# Side-chain swaps in a minibinder against a Siminovitchia fordii monooxygenase

A surface that mixes charged and nonpolar groups asks two things of a binder: it must cover the hydrocarbon while leaving the charges paired or in water. The site considered here, on the antibiotic biosynthesis monooxygenase from Siminovitchia fordii, poses this problem across helices, strands and loops. All structures and binding effects here are model predictions, and experiments might show something different.

Target sequence: MYIMIRKMVVTEGNAHKVIEQFSKEGIIEKQDGFIDVTVMKEKARRGEETVVAMIRWESEDHWKNWEKSDAHLAGHRAKKEQPKPDYLLRTEVSMYTVQTIKKAAN

Starting minibinder, 81 residues: MSLEELEERIKDILRRVYFRDPWYGFFSLSVPLSGARALPLREFYEIAIESYEDKRDLMTPEERREFERLARELEEFVRAQ

In silico complex, binder last:
Amino acid sequence: MYIMIRKMVVTEGNAHKVIEQFSKEGIIEKQDGFIDVTVMKEKARRGEETVVAMIRWESEDHWKNWEKSDAHLAGHRAKKEQPKPDYLLRTEVSMYTVQTIKKAAN
Amino acid sequence: MSLEELEERIKDILRRVYFRDPWYGFFSLSVPLSGARALPLREFYEIAIESYEDKRDLMTPEERREFERLARELEEFVRAQ
């Protein structure tokens, strides 16, 4: 299992815009090896809000295949004419190979 | 080099380059269902060239040289249609 963690920091009051954008149905949910996306919000701090998206894939190869897909490339072309939102202050991405999962008892 | 191998090499460079973009993925998780289609060769070539012009500053010198070489080979396939 392979996980992308995407952290997005926005100006206060704008986290809902990011959450709404990632709540829409998209083609990623139909991709081979896609498991789910979890979208999380941290409590606001001094003029900023943080949204985290956790994307789970069955394997690193499934993630690479998505990133190389025609749909993903066409999506980047379609979005390059859109201005960067002024409320999006910074973003960072990290990738993880899952080592263990502890499940709830019962 | 076969067209399939050429496309795969170009796609792999673009994958690495887009991953380095600080704004990458803000839009990638929201690709709409209407974007779900195969890219014809000419359209793929146009995307490759546009992506190079837009993102070459995120490429290593080696990646830029390799991408330019692959793009010239891809153009030969486009012209042969």
């Amino acid at each position: 299992m392979y996980i992308m963690i995407r952290k997005m920091v926005v100006t206060e009051g704008n986290a809902h815009k990011v959450i709404e954008q990632f709540s829409k149905e998209g083609i990623i949910e139909k991709q081979d090896g896609f498991i789910d996306v979890t979208v999380m919000k941290e409590k606001a701090r001094r003029g900023e809000e943080t949204v985290v998206a956790m994307i789970r894939w069955e394997s690193e190869d499934h993630w690479k295949n998505w990133e190389k897909s025609d749909a993903h490339l066409a999506g980047h072309r379609a979005k390059k004419e859109q201005p960067k939102p002024d409320y999006l202050l910074r973003t960072e991405v990290s990738m993880y190979t899952v080592q263990t999962i502890k499940k709830a008892a019962n | 080099m076969s067209l399939e191998e050429l496309e795969e090499r170009i796609k792999d460079i673009l994958r690495r380059v887009y991953f380095r973009d600080p704004w990458y993925g803000f839009f990638s998780l929201s690709v709409p269902l209407s974007g779900a289609r195969a890219l014809p060769l000419r359209e793929f070539y146009e995307i490759a060239i546009e992506s190079y012009e837009d993102k070459r500053d995120l490429m290593t010198p080696e990646e830029r040289r390799e991408f330019e070489r692959l793009a010239r080979e891809l153009e030969e396939f486009v012209r042969a249609q």

The binder meets the site with two helices and the long loop between them. Each candidate carries several swaps, always in the binder, and is compared with the best design so far, initially the starting sequence.

## E8D/G35F/K55Y

E8D/G35F/K55Y outperforms the starting design in silico and is carried forward. Loop residue G35 only grazes target A71, whereas F35 covers target A71, A74, G75 and A78, whose small size plausibly leaves room for a ring. In helix 2, Y55 adds a contact with target H76, and in helix 1, D8 preserves the salt bridge to target K68. The added burial may explain the gain, though no swap is isolated.

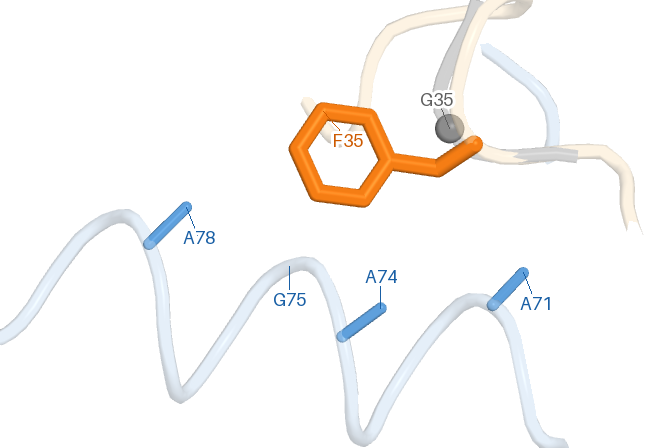
G35F beside target A71, A74, G75 and A78, with the old side chain in gray, the new one in orange and target residues in blue. The close-ups each come from a single predicted structure, whose polar contacts are dashed; the text counts only contacts that most of the models share.

## R15F/Y18I/P32R/L39V

In silico, R15F/Y18I/P32R/L39V underperforms by a wide margin. It cannot be placed reliably, so only the former contacts are informative. In helix 1, R15 lies along target K64, E67 and K68, and Y18 against target L73 and H76. In the loop, P32 brushes target I27, and L39 rests on target D70 and L73. Smaller side chains at 18 and 39 may cover this helical face less well.

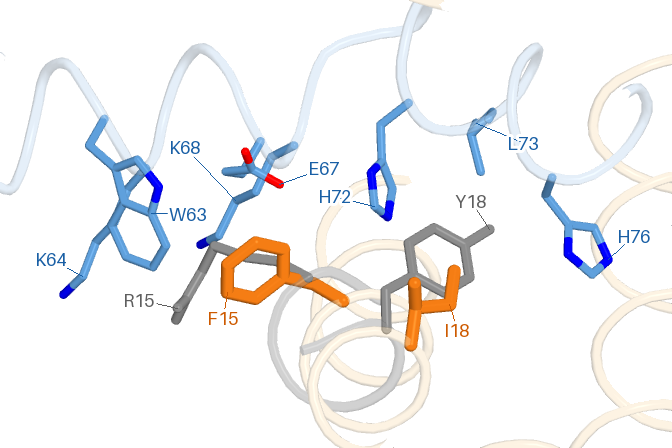
R15F and Y18I with target W63, K64, E67, K68, H72, L73 and H76.

## P22M/Y24V/D54E

P22M/Y24V/D54E also underperforms badly in silico, with no dependable binding geometry. Valine lacks both the hydroxyl and the ring with which loop residue Y24 engages target E67 and H72, a plausible cost. The other swaps alter P22, whose backbone hydrogen-bonds to target T91, and lengthen the helix 2 acid paired with target K80.

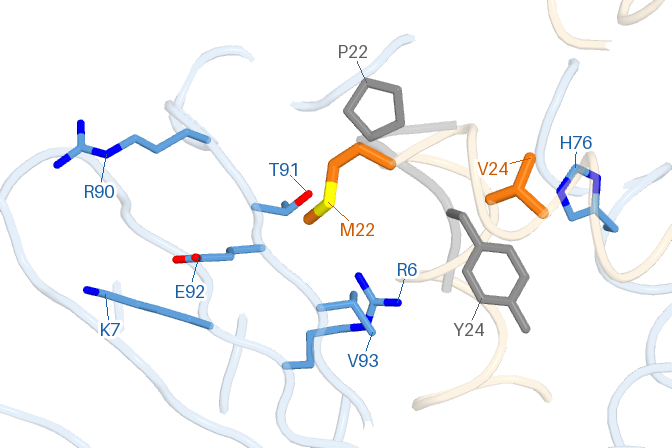
Y24V and P22M laid onto the earlier design's pose, near target R6, H76, T91 and V93.

## F26L/F27E/F35W/D54S

The candidate F26L/F27E/F35W/D54S underperforms in silico. Loop residue F26 reaches target M8, V18, Q21, F22, P85 and L88, but leucine retains only M8, suggesting a poorly filled hollow. E27 still lies against target K79, W35 loses target A71, and S54 trades the salt bridge to target K80 for a hydrogen bond.

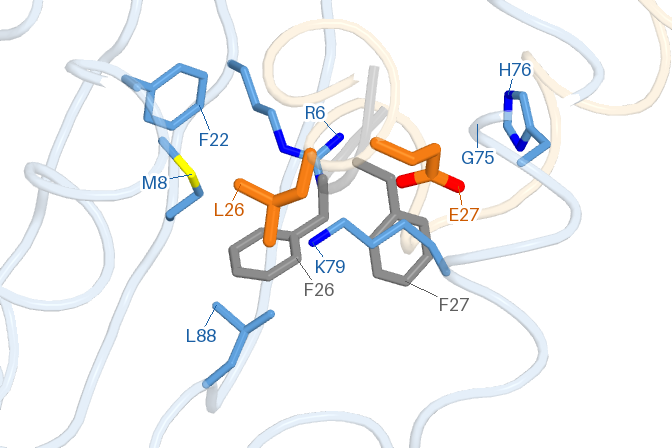
F26L and F27E with target R6, M8, F22, G75, H76, K79 and L88.

## K11E/S28F/L29H

With K11E/S28F/L29H, the design underperforms severely in silico, and its position on the target is uncertain. K11, in helix 1, pairs with target D70, which glutamate would be expected to repel. In the loop, a bulky ring replaces S28 beside target H72, and polar histidine replaces the leucine touching target F22 and I55.

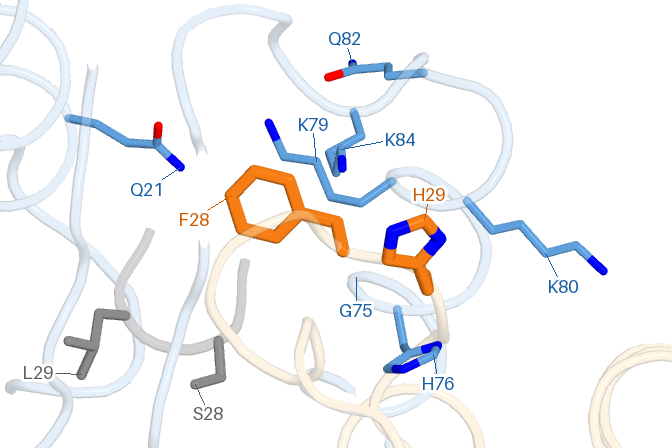
S28F and L29H laid onto the earlier design's pose, near target Q21, H76 and K79.

## K11Q/P22T/F26R

K11Q/P22T/F26R underperforms heavily in silico and yields no trustworthy complex. Glutamine cannot reproduce the salt bridge from K11 to target D70, and arginine brings a charge to the largely nonpolar surroundings of F26. Either could matter, as could freeing the loop backbone where P22 meets target T91.

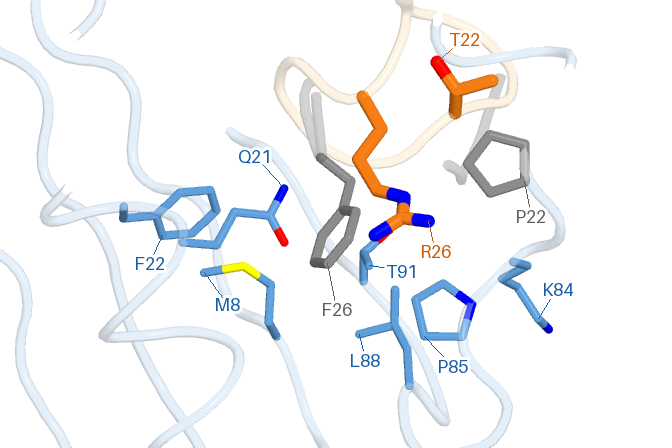
F26R and P22T laid onto the earlier design's pose, near target M8, F22, L88 and T91.

## K11R/F19I/P22E

K11R/F19I/P22E outperforms the best design so far in silico and takes its place. R11 keeps the salt bridge to target D70 and adds a hydrogen bond to the backbone of target K68. E22 retains the backbone bond to target T91 while pairing with target K84. In helix 1, I19 touches target W63, V93 and M95, as phenylalanine does. The new polar links may account for the improvement, which comes despite binder Y55 losing target H76.

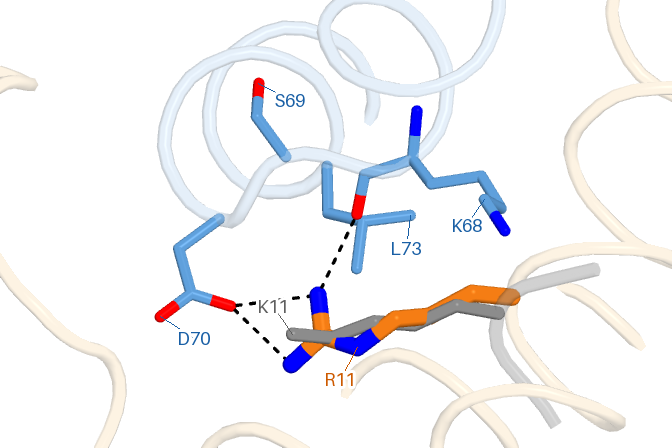
K11R with target K68, S69, D70 and L73.

## L14S/R15Q/L39M

A large setback follows L14S/R15Q/L39M, which underperforms in silico and has no well-defined placement. L14, in helix 1, only skims target L73, so its contacts explain little. Glutamine removes the positive charge of R15 near target K64, yet any relief from repulsion fails to rescue the candidate. Methionine puts a more flexible chain against target D70 and L73.

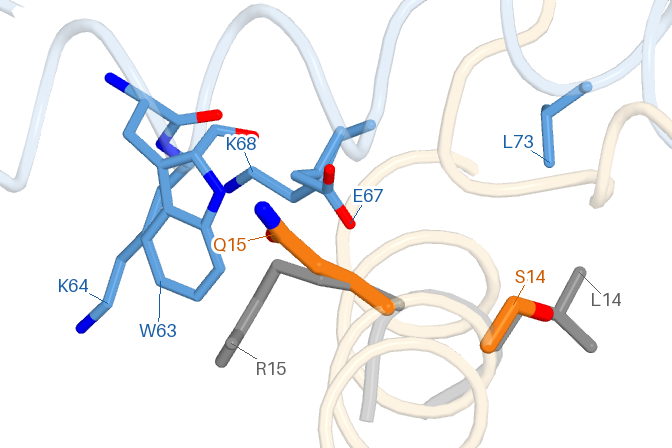
R15Q and L14S laid onto the earlier design's pose, near target K64, E67, K68 and L73.

## R11E/F26N/P32M/F35L

In silico, R11E/F26N/P32M/F35L underperforms drastically, and the model cannot settle on a complex. An acid again replaces the partner of target D70. The loop loses the F26 ring beside target V18, Q21 and P85, the F35 ring over the target's alanine-rich patch, and a stiffening proline near target I27. Several liabilities probably coincide.

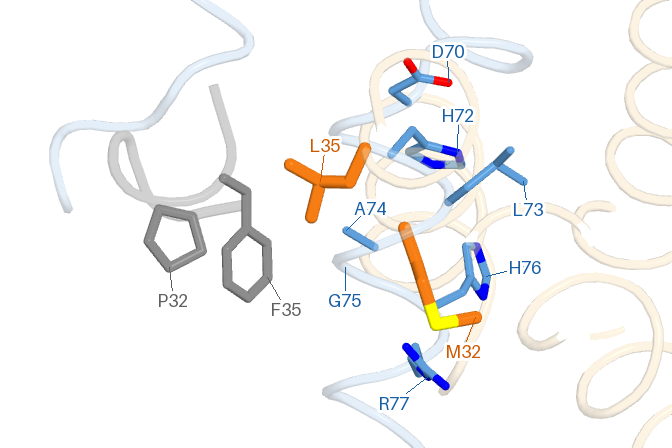
F35L and P32M laid onto the earlier design's pose, near target L73, A74, G75 and H76.

## R15E/L33V/L39D

R15E/L33V/L39D underperforms by a long way in silico, leaving the interface unresolved. Glutamate at 15 might suit target K64 and K68, but it would also neighbor target E67. Aspartate at 39 risks repelling target D70, while valine shortens the loop side chain that spans target E25, G26, I27 and K30.

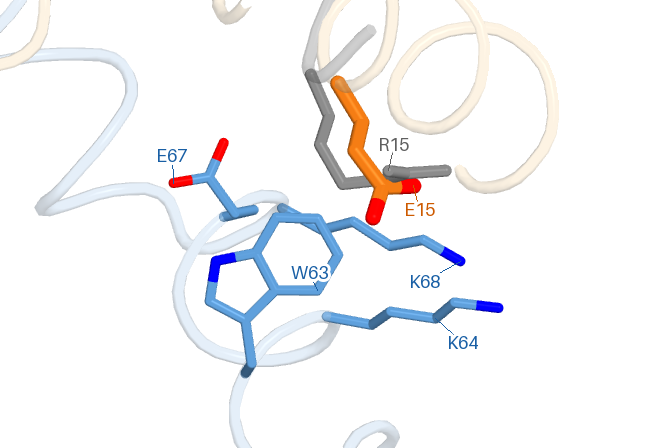
R15E with target W63, K64, E67 and K68.

## D12G/L33Y/A36F

The combination D12G/L33Y/A36F greatly underperforms in silico, without a credible docked structure. Loop residues L33 and A36 both rest on target I27, so enlarging them together may crowd that spot. D12 has little contact with target K68, but glycine could destabilize helix 1.

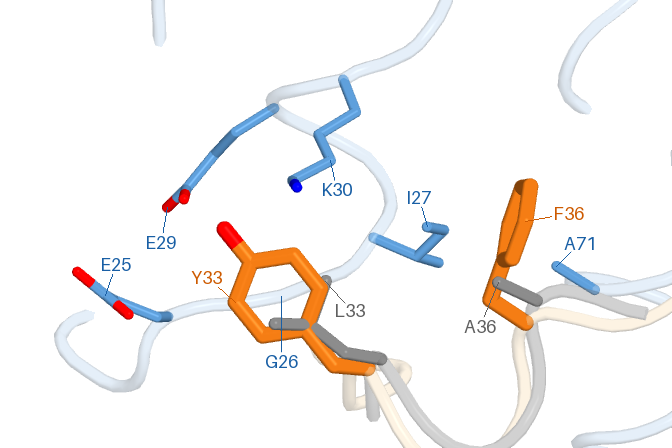
L33Y and A36F with target E25, G26, I27, E29, K30 and A71.

## L3R/S28P/L39I/E53R

L3R/S28P/L39I/E53R outperforms in silico and becomes the best design so far. P28 lies against target Q21, whereas serine touches target H72. I39 keeps the backbone hydrogen bond to target D70 but gives up target L73. Neither helical position, 3 or 53, makes a steady contact before or after.

Elsewhere in the loop, Y24 gains target V93, F26 gains target K79, and the F27 backbone bonds to target R6, while S30 loses target Q21 and F35 loses target A71. Proline may favor this rearrangement, though its contribution is not separable.

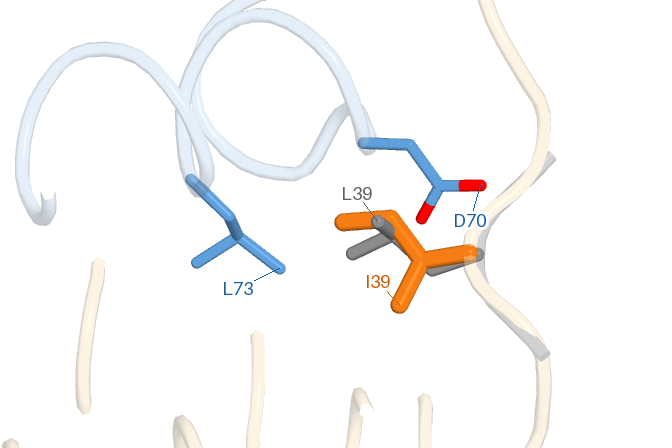
L39I with target D70 and L73.

## D8G/D12W/L29I/Y55E

D8G/D12W/L29I/Y55E underperforms sharply in silico, and no reliable arrangement emerges. Glycine removes the salt bridge from D8 to target K68. L29 now nestles among target F22, I28, V37 and I55, where even its isomer may fit poorly. D12 and Y55 are peripheral, so their contacts say little.

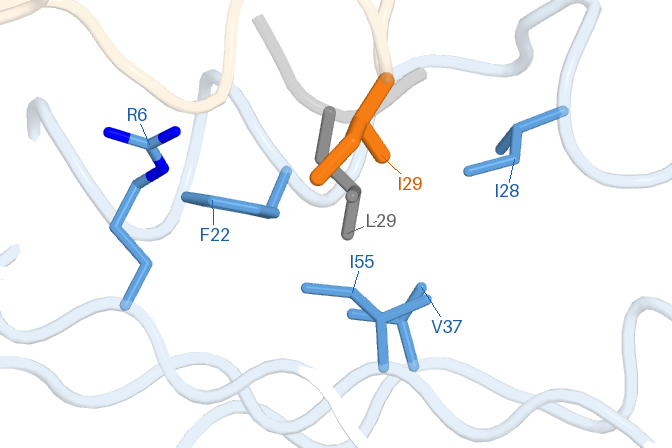
L29I with target R6, F22, I28, V37 and I55.

## R11M/R15Y/Y24N/F26Y

For R11M/R15Y/Y24N/F26Y, the result in silico is severe underperformance with an undetermined binding mode. Methionine cannot pair with target D70, and tyrosine replaces the flexible arginine alongside target E67. Asparagine is probably too short to bridge target M4, E67, H76 and V93 as Y24 does. Y26 adds a hydroxyl to the ring that meets target P85 and L88.

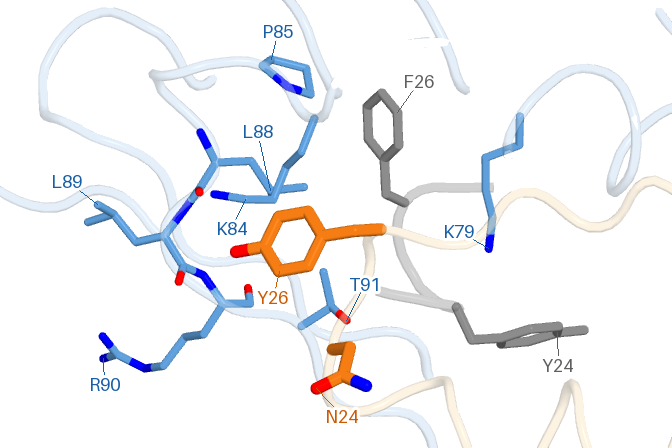
F26Y and Y24N laid onto the earlier design's pose, near target K79, P85, L88 and T91.

## Y18E/G25V/E50Y

Y18E/G25V/E50Y underperforms very substantially in silico and cannot be positioned with confidence. Loop residue G25 passes close to target R6, M8, F22, T91 and V93, perhaps leaving no room for valine. The candidate also removes the Y18 ring from target L73 and H76, and the helix 2 acid E50 from target R77.

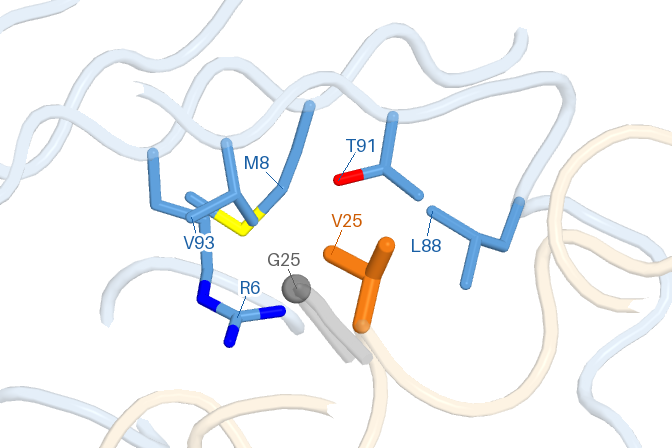
G25V with target R6, M8, L88, T91 and V93.

## P28N/I39R/E50D

The swaps P28N/I39R/E50D underperform by a wide margin in silico. N28 hydrogen-bonds to target R6 and H72, and D50 still pairs with target R77. However, R39 touches target D70 without the backbone bond or a salt bridge. In the loop, F26 loses target K79, L29 loses target I28, and the F27 backbone releases target R6. New hydrogen bonds apparently do not compensate for the disturbed fit.

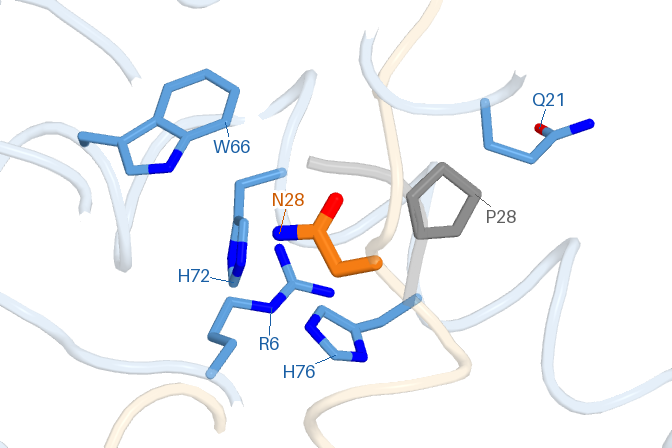
P28N with target R6, Q21, W66, H72 and H76.

## F27I/P28D/L29V/D54A

F27I/P28D/L29V/D54A underperforms in silico. F27 lies against target H72, G75, H76 and K79, and P28 against target Q21, but neither replacement holds a steady contact. V29 keeps target F22 and I55 while losing I28 and V37, and A54 still touches target K80. Binder Y24 shifts and loses its bond to target E67, suggesting that these loop residues position one another.

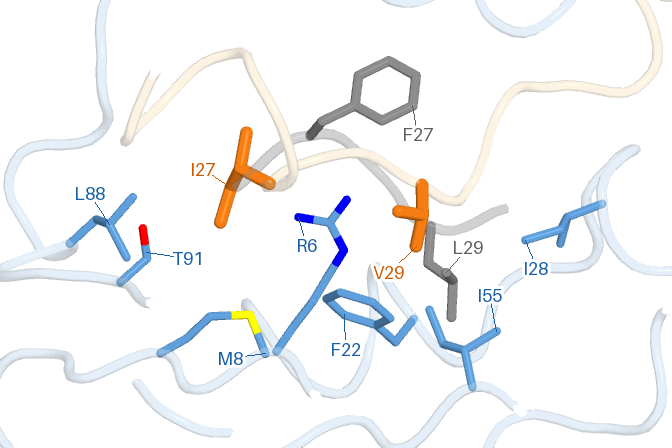
L29V and F27I with target R6, M8, F22, I28, I55, L88 and T91.

## R15Y/W23G/F26Y

In silico, R15Y/W23G/F26Y underperforms steeply, with no convincing bound structure. Glycine removes the loop's W23 indole from target K84, L88, L89 and R90, probably sacrificing considerable buried surface. The tyrosines at 15 and 26 also appear together in an earlier unsuccessful candidate, so tryptophan loss cannot be singled out.

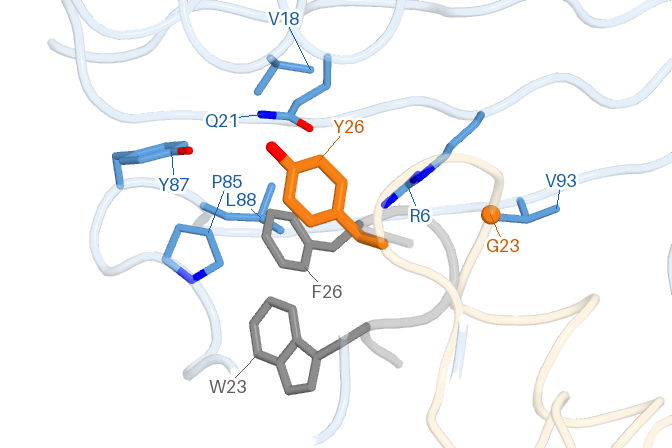
F26Y and W23G with target R6, V18, Q21, P85, Y87, L88 and V93.

## The resulting design and the demands of the site

The best design overall combines E8D/G35F/K55Y, K11R/F19I/P22E and L3R/S28P/L39I/E53R. It far outperforms the start in silico, and its interface is predicted with confidence, although the E22 salt bridge to target K84 does not persist.

Final sequence: MSREELEDRIRDILRRVYIRDEWYGFFPLSVPLSFARAIPLREFYEIAIESYRDYRDLMTPEERREFERLARELEEFVRAQ

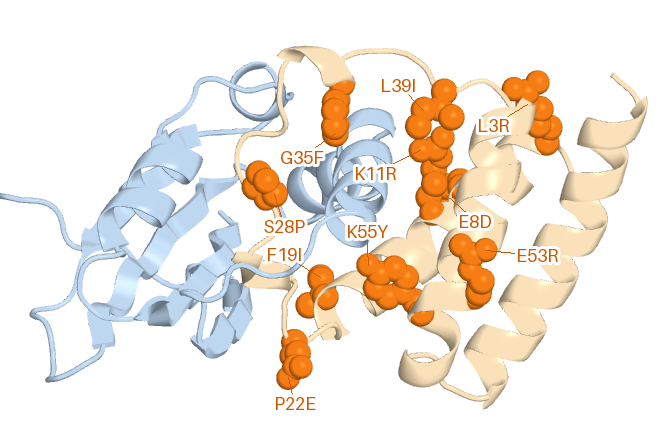
The whole final complex, with the target in pale blue, the binder in pale orange and side chains that differ from the start as orange spheres.

Because swaps always come in groups, preferences at individual positions remain inferences. The predictions favor a binder loop rich in aromatic rings: W23 against target L88 to R90, Y24 bonded to target E67, F26 beside target P85 and L88, F27 along target H72 and H76, and F35 over target A74, G75 and A78. Between these, they favor glycine at 25, proline at 28 and leucine at 29, the latter filling the nonpolar pocket around target F22 and I55. Binder L33 and A36 cover target I27, and isoleucine or leucine at 39 sits against target D70.

On the binder's helices, the predictions favor matched charges: an acid at 8 for target K68, arginine or lysine at 11 for target D70, and glutamates at 43, 46 and 50 around target R77. They also favor keeping Y18 against target L73 and H76, a hydrophobic residue at 19 against target W63 and M95, and R15 despite its like-charged neighbor, target K64. The changes they disfavor are removing the positive charge at 11, shrinking the loop's rings or making them polar, reshaping L29, and adding bulk at 25, 33 or 36.